Substitutions in a nanobody against a Streptomyces protein

The starting design is a 124-residue nanobody modelled against a maleylpyruvate isomerase N-terminal domain-containing protein from an unclassified Streptomyces. Every structure and binding effect described here is a computational prediction, not a measurement.

Target sequence, possibly one domain of the protein: MDHIDRIPLFRSEAAAFEKAVRRAYDRGDPVPSVPSCPEWTVTDLVRHLGGVHRFVAHVLRERITAPPDTADLTLPEAPDGPDALTDWFARGARELAELLSELGPDTPVWTWSVEQTSGFWLRMQLIELAVHRWDAESATGAPPPSPQASPRTP

Starting nanobody: QVQLQESGGGLVQAGGSLRLSCAASGRTDSTNVMGWFRQAPGKEREFVAAINWLISVKYDADSVKGRFAISRDNAKNTVYLQMNSLKPEDTAVYYCAAWKWNGPRLRFNPDAYWGQGTQVTVSS

Here is the predicted structure of the unmutated complex.
């Protein structure tokens, strides 16, 4: 699978994650802990992904080629509230997808790996998004069947 | 090598507040996440809150959500845990930890650097 095929897949995974998040908020906010994300809620997952997507977009826009200096980073914090937060995530994901599409796979940028390209970021972010889409969908799966009218008096 | 020094623990009445500090020194450029864990007597150490300053994201456990707030002073490599509306069940040794987040699956690193801990006791 090449870079151009991964862009639609990233958009699809972002949409599926957003759908699962909105379903979770429609039911209430608590989600079970997931082994790969220590005791996060749906809100924590959304904040995390939105933050990561904006960090990656910053690296790509600025063509950063050395490890970023955190003293110079001022990334916006996520807004409060389920709708604002979810919209904030969706905008960030869309902007990242557009930027990765424009740059193609071979733009030199800093990454955590030996592969210092924009293509690495798309592959990495696709994997992380897919993992957390599964996390969000698991949290919004059908609840256990309610017991019939209580078998014992309360 | 990173050294972590906690401070700010103590005895406080239920409903009260404390602010914990954790100052990092040494090779602090090798970490981009710091957080707090706590351990009550006879219980497993549990996650409380963390901040990833590379991506500007904060995390907190459900048991402390809305009561505790984590923050960082970038210039001092120091994180703070503001603890409000304290309850007796918050009584524990609070440990600071620091690690490097460097991939999609590594949000909590078991090879973290740890502080010595600071006691928080909440009396009713």
């Amino acid at each position: 699978m090449d870079h151009i095929d991964r862009i639609p897949l990233f958009r699809s995974e972002a949409a599926a994650f957003e759908k699962a998040v909105r379903r979770a908020y429609d039911r209430g906010d608590p989600v079970p802990s997931v082994p790969s994300c220590p005791e996060w809620t749906v809100t924590d997952l959304v904040r995390h992904l939105g933050g990561v997507h904006r960090f990656v977009a910053h690296v790509l826009r600025e063509r950063i080629t050395a490890p970023p200096d955190t003293a110079d980073l001022t990334l916006p914090e996520a807004p409060d509230g389920p709708d604002a937060l979810t919209d904030w995530f969706a905008r960030g994901a869309r902007e990242l997808a557009e930027l990765l599409s424009e740059l193609g796979p071979d733009t030199p940028v800093w990454t955590w790996s030996v592969e210092q390209t924009s293509g690495f970021w798309l592959r990495m972010q696709l994997i992380e998004l897919a993992v957390h889409r599964w996390d969000a969908e698991s949290a919004t799966g059908a609840p256990p069947p309610s017991p019939q009218a209580s078998p014992r008096t309360p | 090598q990173v050294q972590l020094q906690e401070s700010g623990g103590g005895l406080v009445q239920a409903g009260g507040s404390l602010r914990l500090s954790c100052a990092a020194s040494g090779r602090t450029d090798s970490t981009n996440v710091m957080g707090w864990f706590r351990q009550a007597p006879g219980k497993e150490r549990e996650f409380v809150a963390a901040i990833n300053w590379l991506i500007s994201v904060k995390y907190d456990a459900d048991s402390v959500k809305g009561r505790f707030a984590i923050s960082r002073d970038n210039a001092k490599n120091t994180v703070y845990l503001q603890m409000n509306s304290l309850k007796p069940e918050d009584t524990a040794v609070y440990y600071c930890a620091a690690w490097k987040w460097n991939g999609p699956r590594l949000r909590f690193n078991p090879d973290a650097y740890w502080g010595q801990g600071t006691q928080v006791t909440v009396s009713s």

Numbering runs sequentially along each chain, with no antibody scheme. The nanobody sits on the target mainly through CDR2. Its W53, L54 and I55 cover a patch formed by target V52, F55, T70 and W112, and its S56 rests against target L75. Binder V57 meets target R47 and H48, binder K58 forms a salt bridge with target E77, and binder Y59 lies against target W40 and H48, hydrogen bonding to the histidine.

From CDR3, W101 contacts target H48, V52 and W112, while P104 touches target E128. In the framework, K65 pairs with target D44, though like charges also lie close: binder K65 to target R47, and binder D60 to target D44. Each round makes one substitution in the running best, initially this design.

Round 1 tries S56Y in CDR2, which ranks far worse. The serine fits against target L75, whereas the tyrosine variant cannot be placed on the target with confidence. A large ring may not have room beside this target loop.

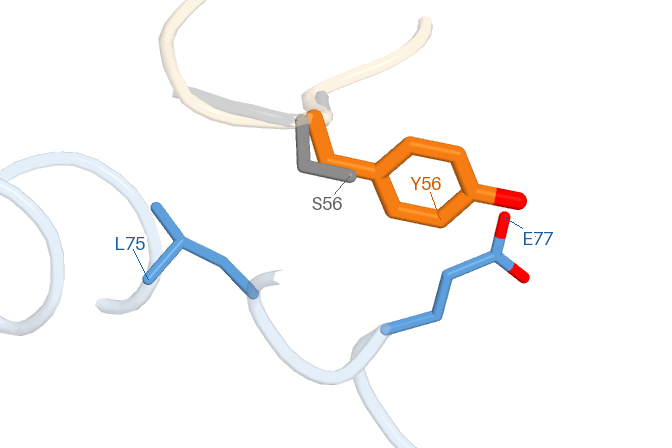
S56Y laid onto the earlier pose near target L75 and E77, with the old side chain gray, the new one orange and target residues blue. Only one of the repeated predictions is pictured each time, with dashes for its possible hydrogen bonds; the discussion ignores those that don't recur across predictions.

Round 2 tries S56N, and predicted affinity increases. Where serine simply rests on target L75, asparagine hydrogen bonds to its backbone. A short amide plausibly suits a loop with an available backbone partner. Binder P104 loses contact with target E128, but the variant becomes the running best.

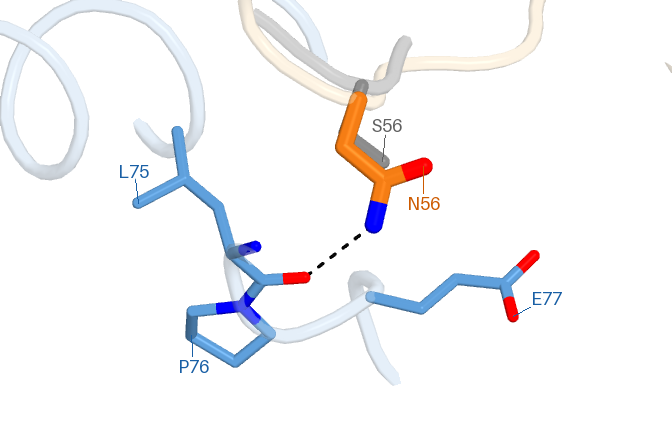
S56N beside target L75, P76 and E77.

In round 3, Y59P in CDR2 is predicted to be severely damaging. In the running best, the tyrosine lies against target W40, D44 and H48 and hydrogen bonds to H48. Proline has neither its reach nor its hydroxyl and also constrains the backbone. No reliable pose emerges.

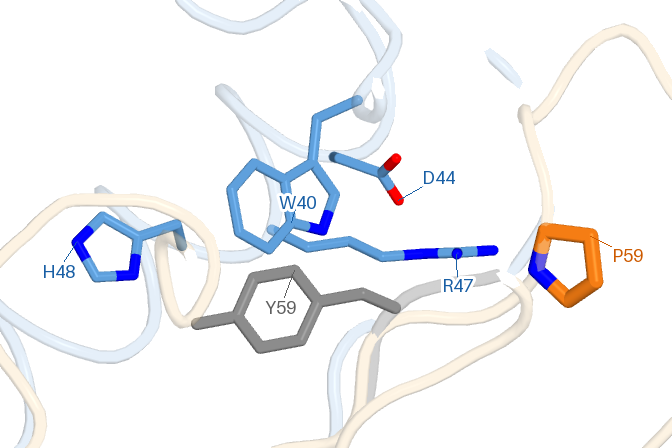
Y59P laid onto the earlier pose, with target W40, D44, R47 and H48.

With Y59N in round 4, predicted affinity decreases sharply, and the model cannot settle on a complex. Asparagine can form hydrogen bonds, but it is probably too short to replace the tyrosine's bond to target H48 or cover target W40.

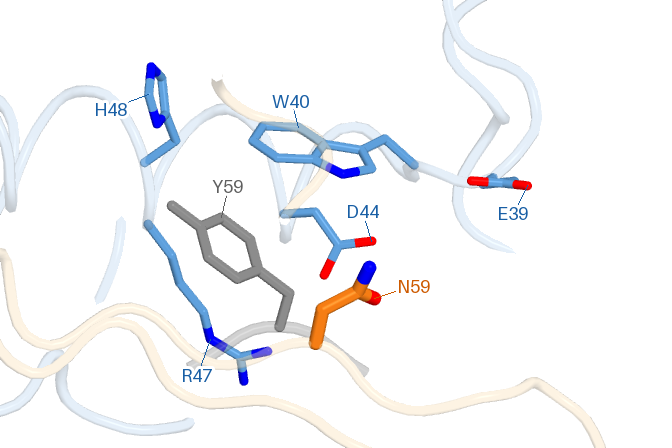
Y59N with target W40, D44 and H48.

Round 5 tests Y59L, which ranks far below the running best. Leucine offers nonpolar bulk without a flat ring or hydroxyl, and its variant has no dependable pose. Hydrophobicity alone seems insufficient beside target W40 and H48.

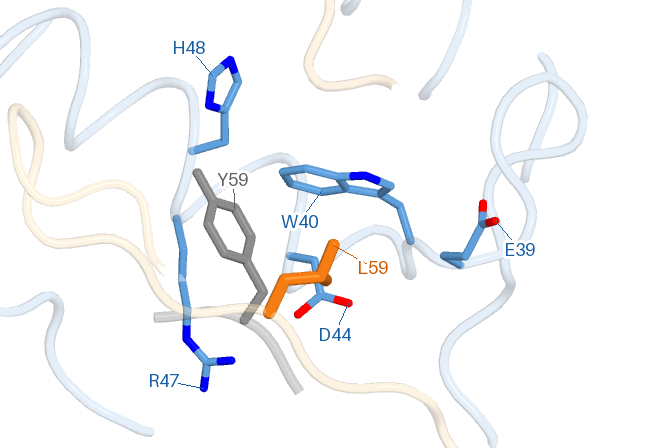
Y59L near target W40, D44 and H48.

Round 6 introduces N56F, predicted to be highly damaging. Phenylalanine's side chain cannot make the hydrogen bond to the backbone of target L75, and the placement becomes uncertain. Since tyrosine also fares much worse than serine here, aromatic bulk is a likely common cause.

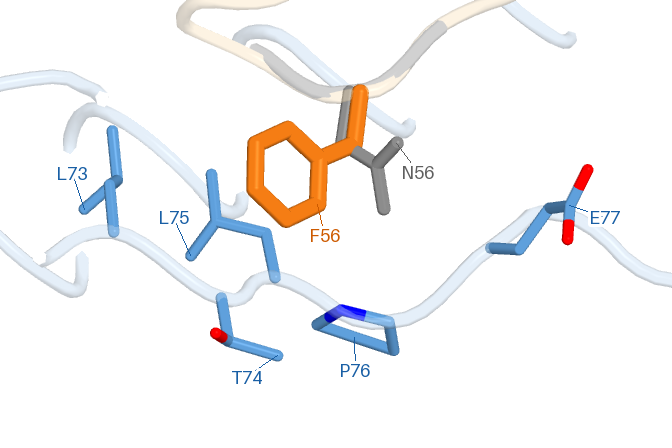
N56F laid onto the earlier pose, along target L73 to E77.

Y59T, in round 7, ranks much worse. Threonine still touches target W40 but gives up D44 and H48, including the hydrogen bond. Binder D60 also loses a backbone hydrogen bond to target D44 and a salt bridge to target R47, both present in the running best. A new contact between binder R107 and target C37 apparently cannot compensate. The tyrosine may help hold its neighbours in position.

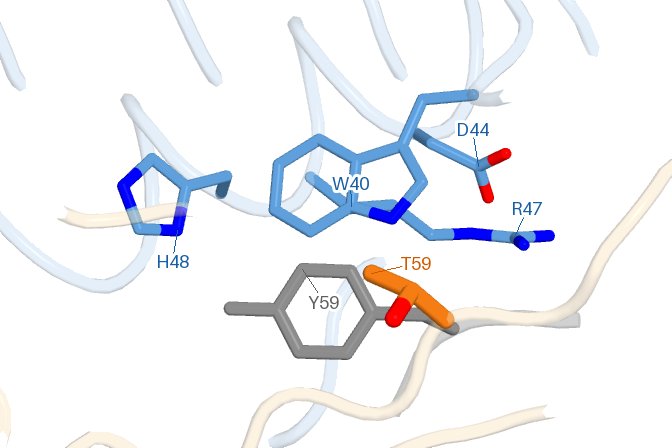
Y59T with target W40, D44, R47 and H48.

Round 8 reverses a CDR2 charge with K58D, and predicted affinity decreases steeply. Lysine forms a salt bridge with target E77, while the aspartate variant yields no trustworthy pose. Replacing that attraction with a possible repulsion is a reasonable explanation.

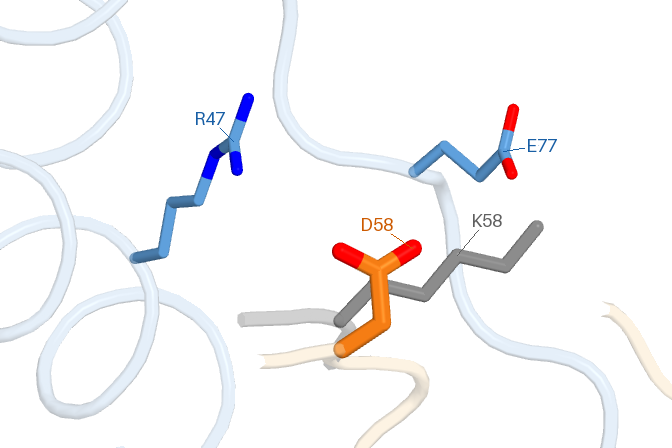
K58D with target R47 and E77.

In round 9, the CDR2 substitution L54R ranks far worse. Leucine nestles against target F55, T70 and W112, a largely nonpolar patch. With arginine, the model finds no convincing arrangement, perhaps because a long, charged side chain is hard to fit and costly to remove from water there.

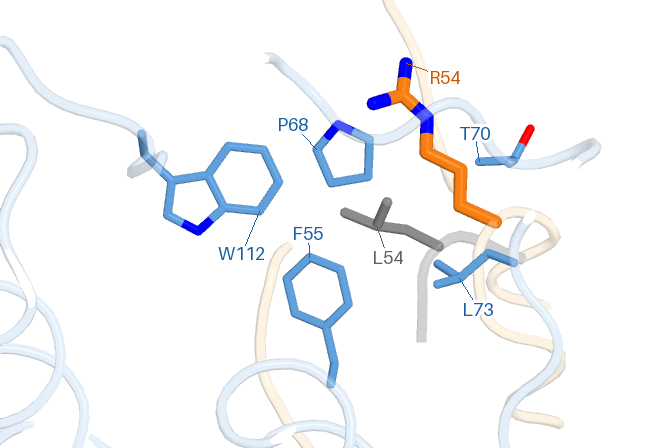
L54R laid onto the earlier pose, among target F55, T70 and W112.

Round 10 takes L106G in CDR3, and predicted affinity decreases. In the running best, leucine contacts target W40, L45 and H48; glycine only grazes H48. Binder W101 also loses target H48, and binder N102 loses target W112. Removing the side chain entirely may both cost packing and loosen the loop.

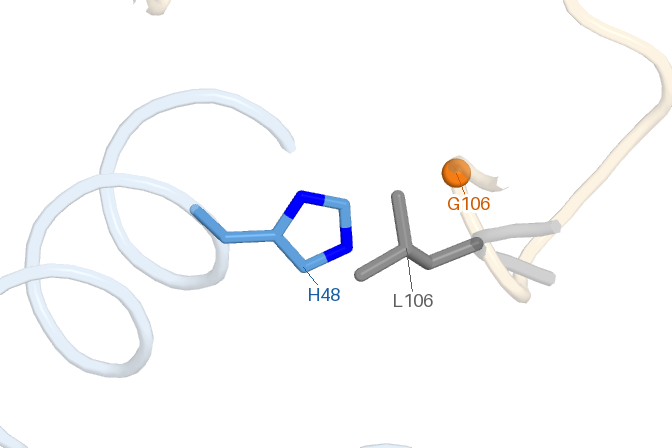
L106G near target H48, with the old binder laid onto the new pose.

For round 11, N102F in CDR3 is predicted to be strongly damaging. The asparagine sits against target W112. Although phenylalanine could in principle stack on a tryptophan, the variant is not placed reliably. Crowding is possible, but the contacts do not establish a cause.

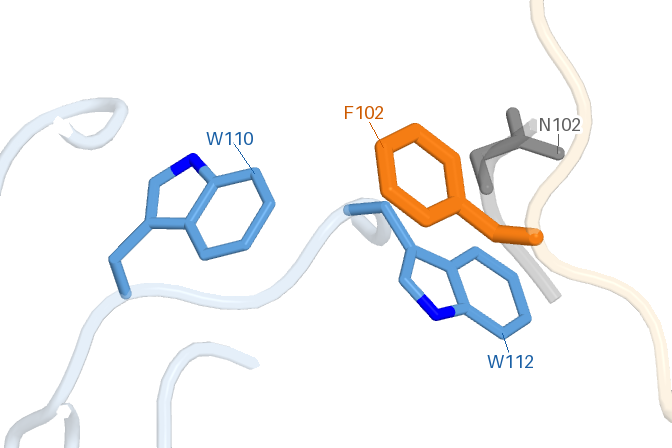
N102F beside target W110 and W112.

Round 12 returns to CDR2 with Y59V, which ranks much worse and leaves the pose unresolved. Like proline, asparagine, leucine and threonine, valine lacks the tyrosine's combination of ring and distant hydroxyl for meeting target W40, D44 and H48. These variants do not separate the value of the ring from that of the hydroxyl.

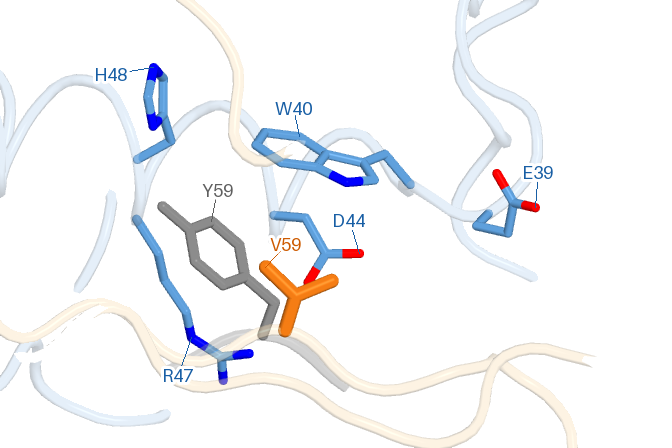
Y59V with target W40, D44 and H48.

Round 13 makes P104Y in CDR3, and it is predicted to be highly advantageous. Both the proline of the running best and the new tyrosine contact target M124, while binder N102 loses its contact with target W112. The contacts alone therefore do not explain the gain. A broad ring may cover the methionine better, or removing proline may let the loop relax. The running best now carries S56N and P104Y.

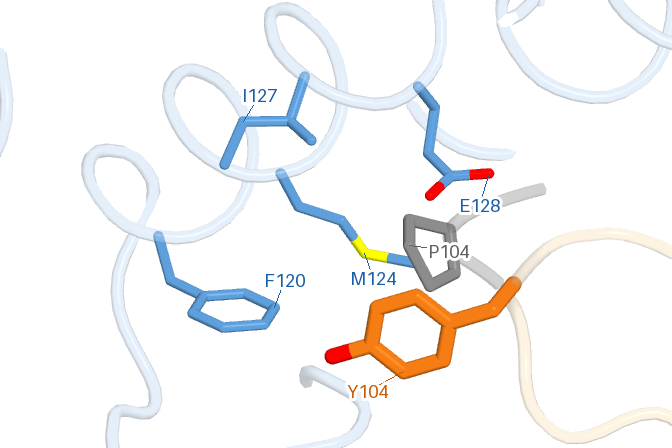
P104Y with target F120, M124, I127 and E128.

K58H follows in round 14 and ranks worse. The salt bridge to target E77 gives way to packing and a backbone hydrogen bond with target R47, and binder D60 is no longer close to the like charge of target D44. These apparent gains do not make up the difference. Together with the aspartate result, this suggests that the site prefers a long, positively charged side chain reaching target E77.

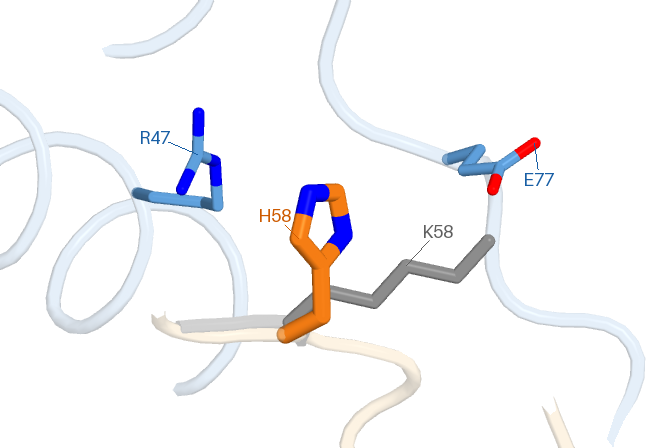
K58H with target R47 and E77.

In round 15, G103P in CDR3 brings a large decrease in predicted affinity. Glycine only brushes target W112 and M124, and proline packs against both, but the pose moves. Binder R105 loses its contact with target H132 and its salt bridge to target D135, and binder L106 leaves target W40. Glycine's backbone freedom may be what lets the following residues reach their partners.

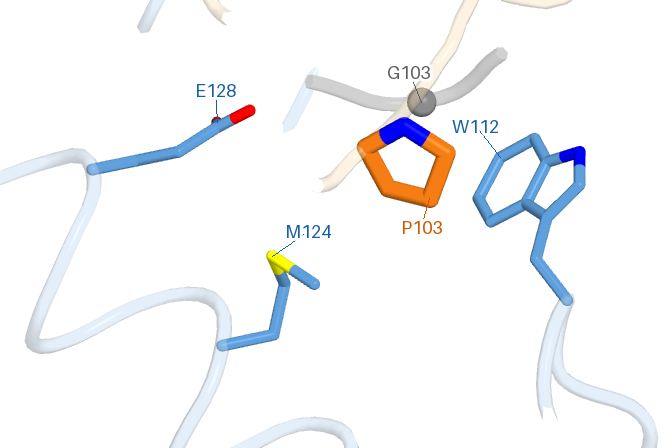
G103P with target W112, M124 and E128.

Round 16 tests L54F, predicted to be very damaging. Phenylalanine keeps the leucine's contacts with target F55, T70 and W112 and adds target W110. However, the nanobody shifts, separating binder K65 from target T41 and binder R105 from target H132. Both this ring and the earlier arginine may be too large for the site, so extra local contact can come at a cost elsewhere.

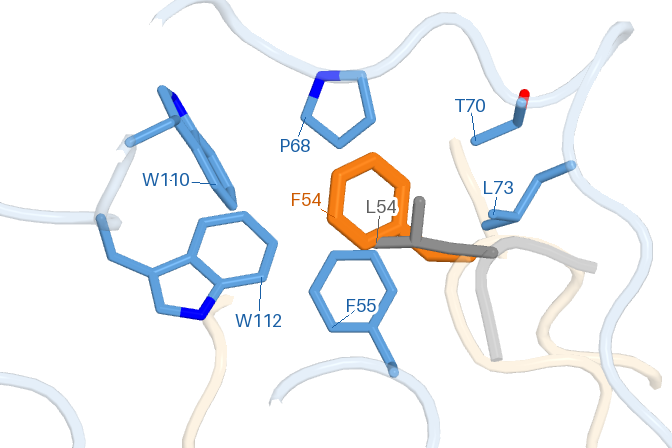
L54F among target F55, T70, W110 and W112.

With W101I in round 17, the design ranks far worse. This CDR3 tryptophan spans target H48, V52 and W112, and the isoleucine variant has no well-defined pose. A smaller, branched side chain probably cannot bridge the same surface as the broad indole.

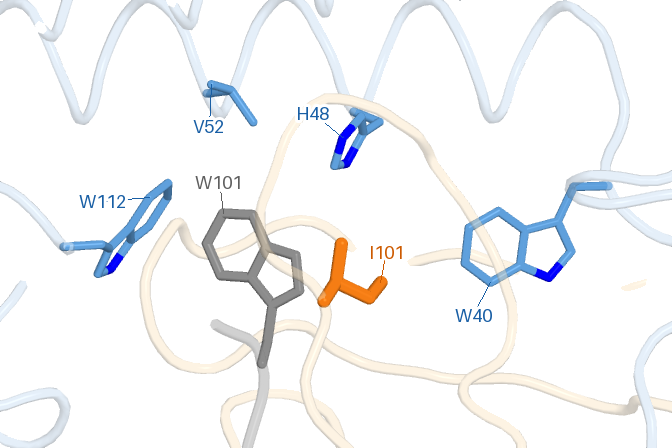
W101I with target W40, H48, V52 and W112.

Round 18 tries L106A, which is predicted to be tolerated and ranks about the same. In the current running best, leucine contacts only target W40, and alanine keeps that contact, while binder R105 gains one with target V131. A methyl group may be enough here. Glycine was tested before P104Y, when the leucine reached further, so the comparison is imperfect. The substitution is not carried forward.

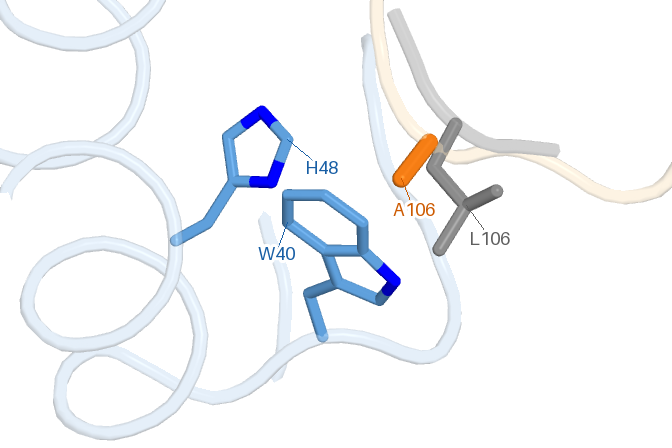
L106A near target W40 and H48.

The best design overall is the one from round 13, carrying S56N and P104Y. It ranks far better than the starting design, and its predicted interface is moderately confident.

Final nanobody: QVQLQESGGGLVQAGGSLRLSCAASGRTDSTNVMGWFRQAPGKEREFVAAINWLINVKYDADSVKGRFAISRDNAKNTVYLQMNSLKPEDTAVYYCAAWKWNGYRLRFNPDAYWGQGTQVTVSS

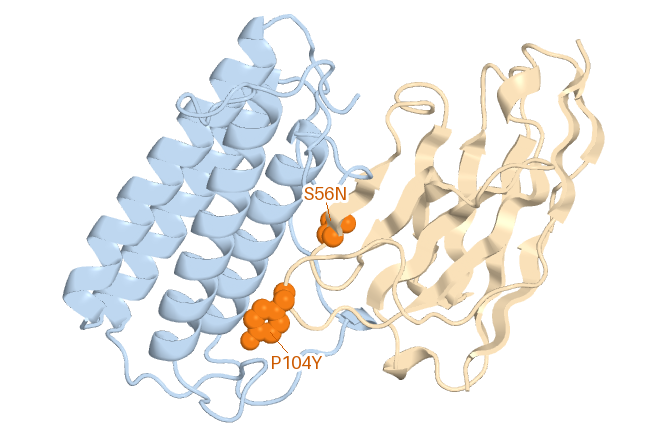
The whole final complex, with the target pale blue, the binder pale orange and the side chains changed by S56N and P104Y as orange spheres.

For this target, the predictions favor an interface shared between CDR2 and CDR3. In CDR2, they favor leucine at 54 against target F55, T70 and W112, a small amide at 56 for the backbone of target L75, lysine at 58 for target E77, and tyrosine at 59 against target W40, D44 and H48. In CDR3, they favor tryptophan at 101 across target H48, V52 and W112, flexible glycine at 103, and tyrosine at 104 on target M124. Leucine or alanine serves at 106. Binder R105, D60 and K65 form modelled salt bridges with target D135, R47 and D44 respectively, though none is tested by substitution.

The predictions argue against arginine or phenylalanine at 54, aromatic rings at 56, aspartate or histidine at 58, and smaller nonaromatic residues at 59 or 101. They also disfavor phenylalanine at 102, proline at 103 and, at least with proline at 104, glycine at 106. Added bulk is favored beside target M124, but not where it displaces the rest of the interface.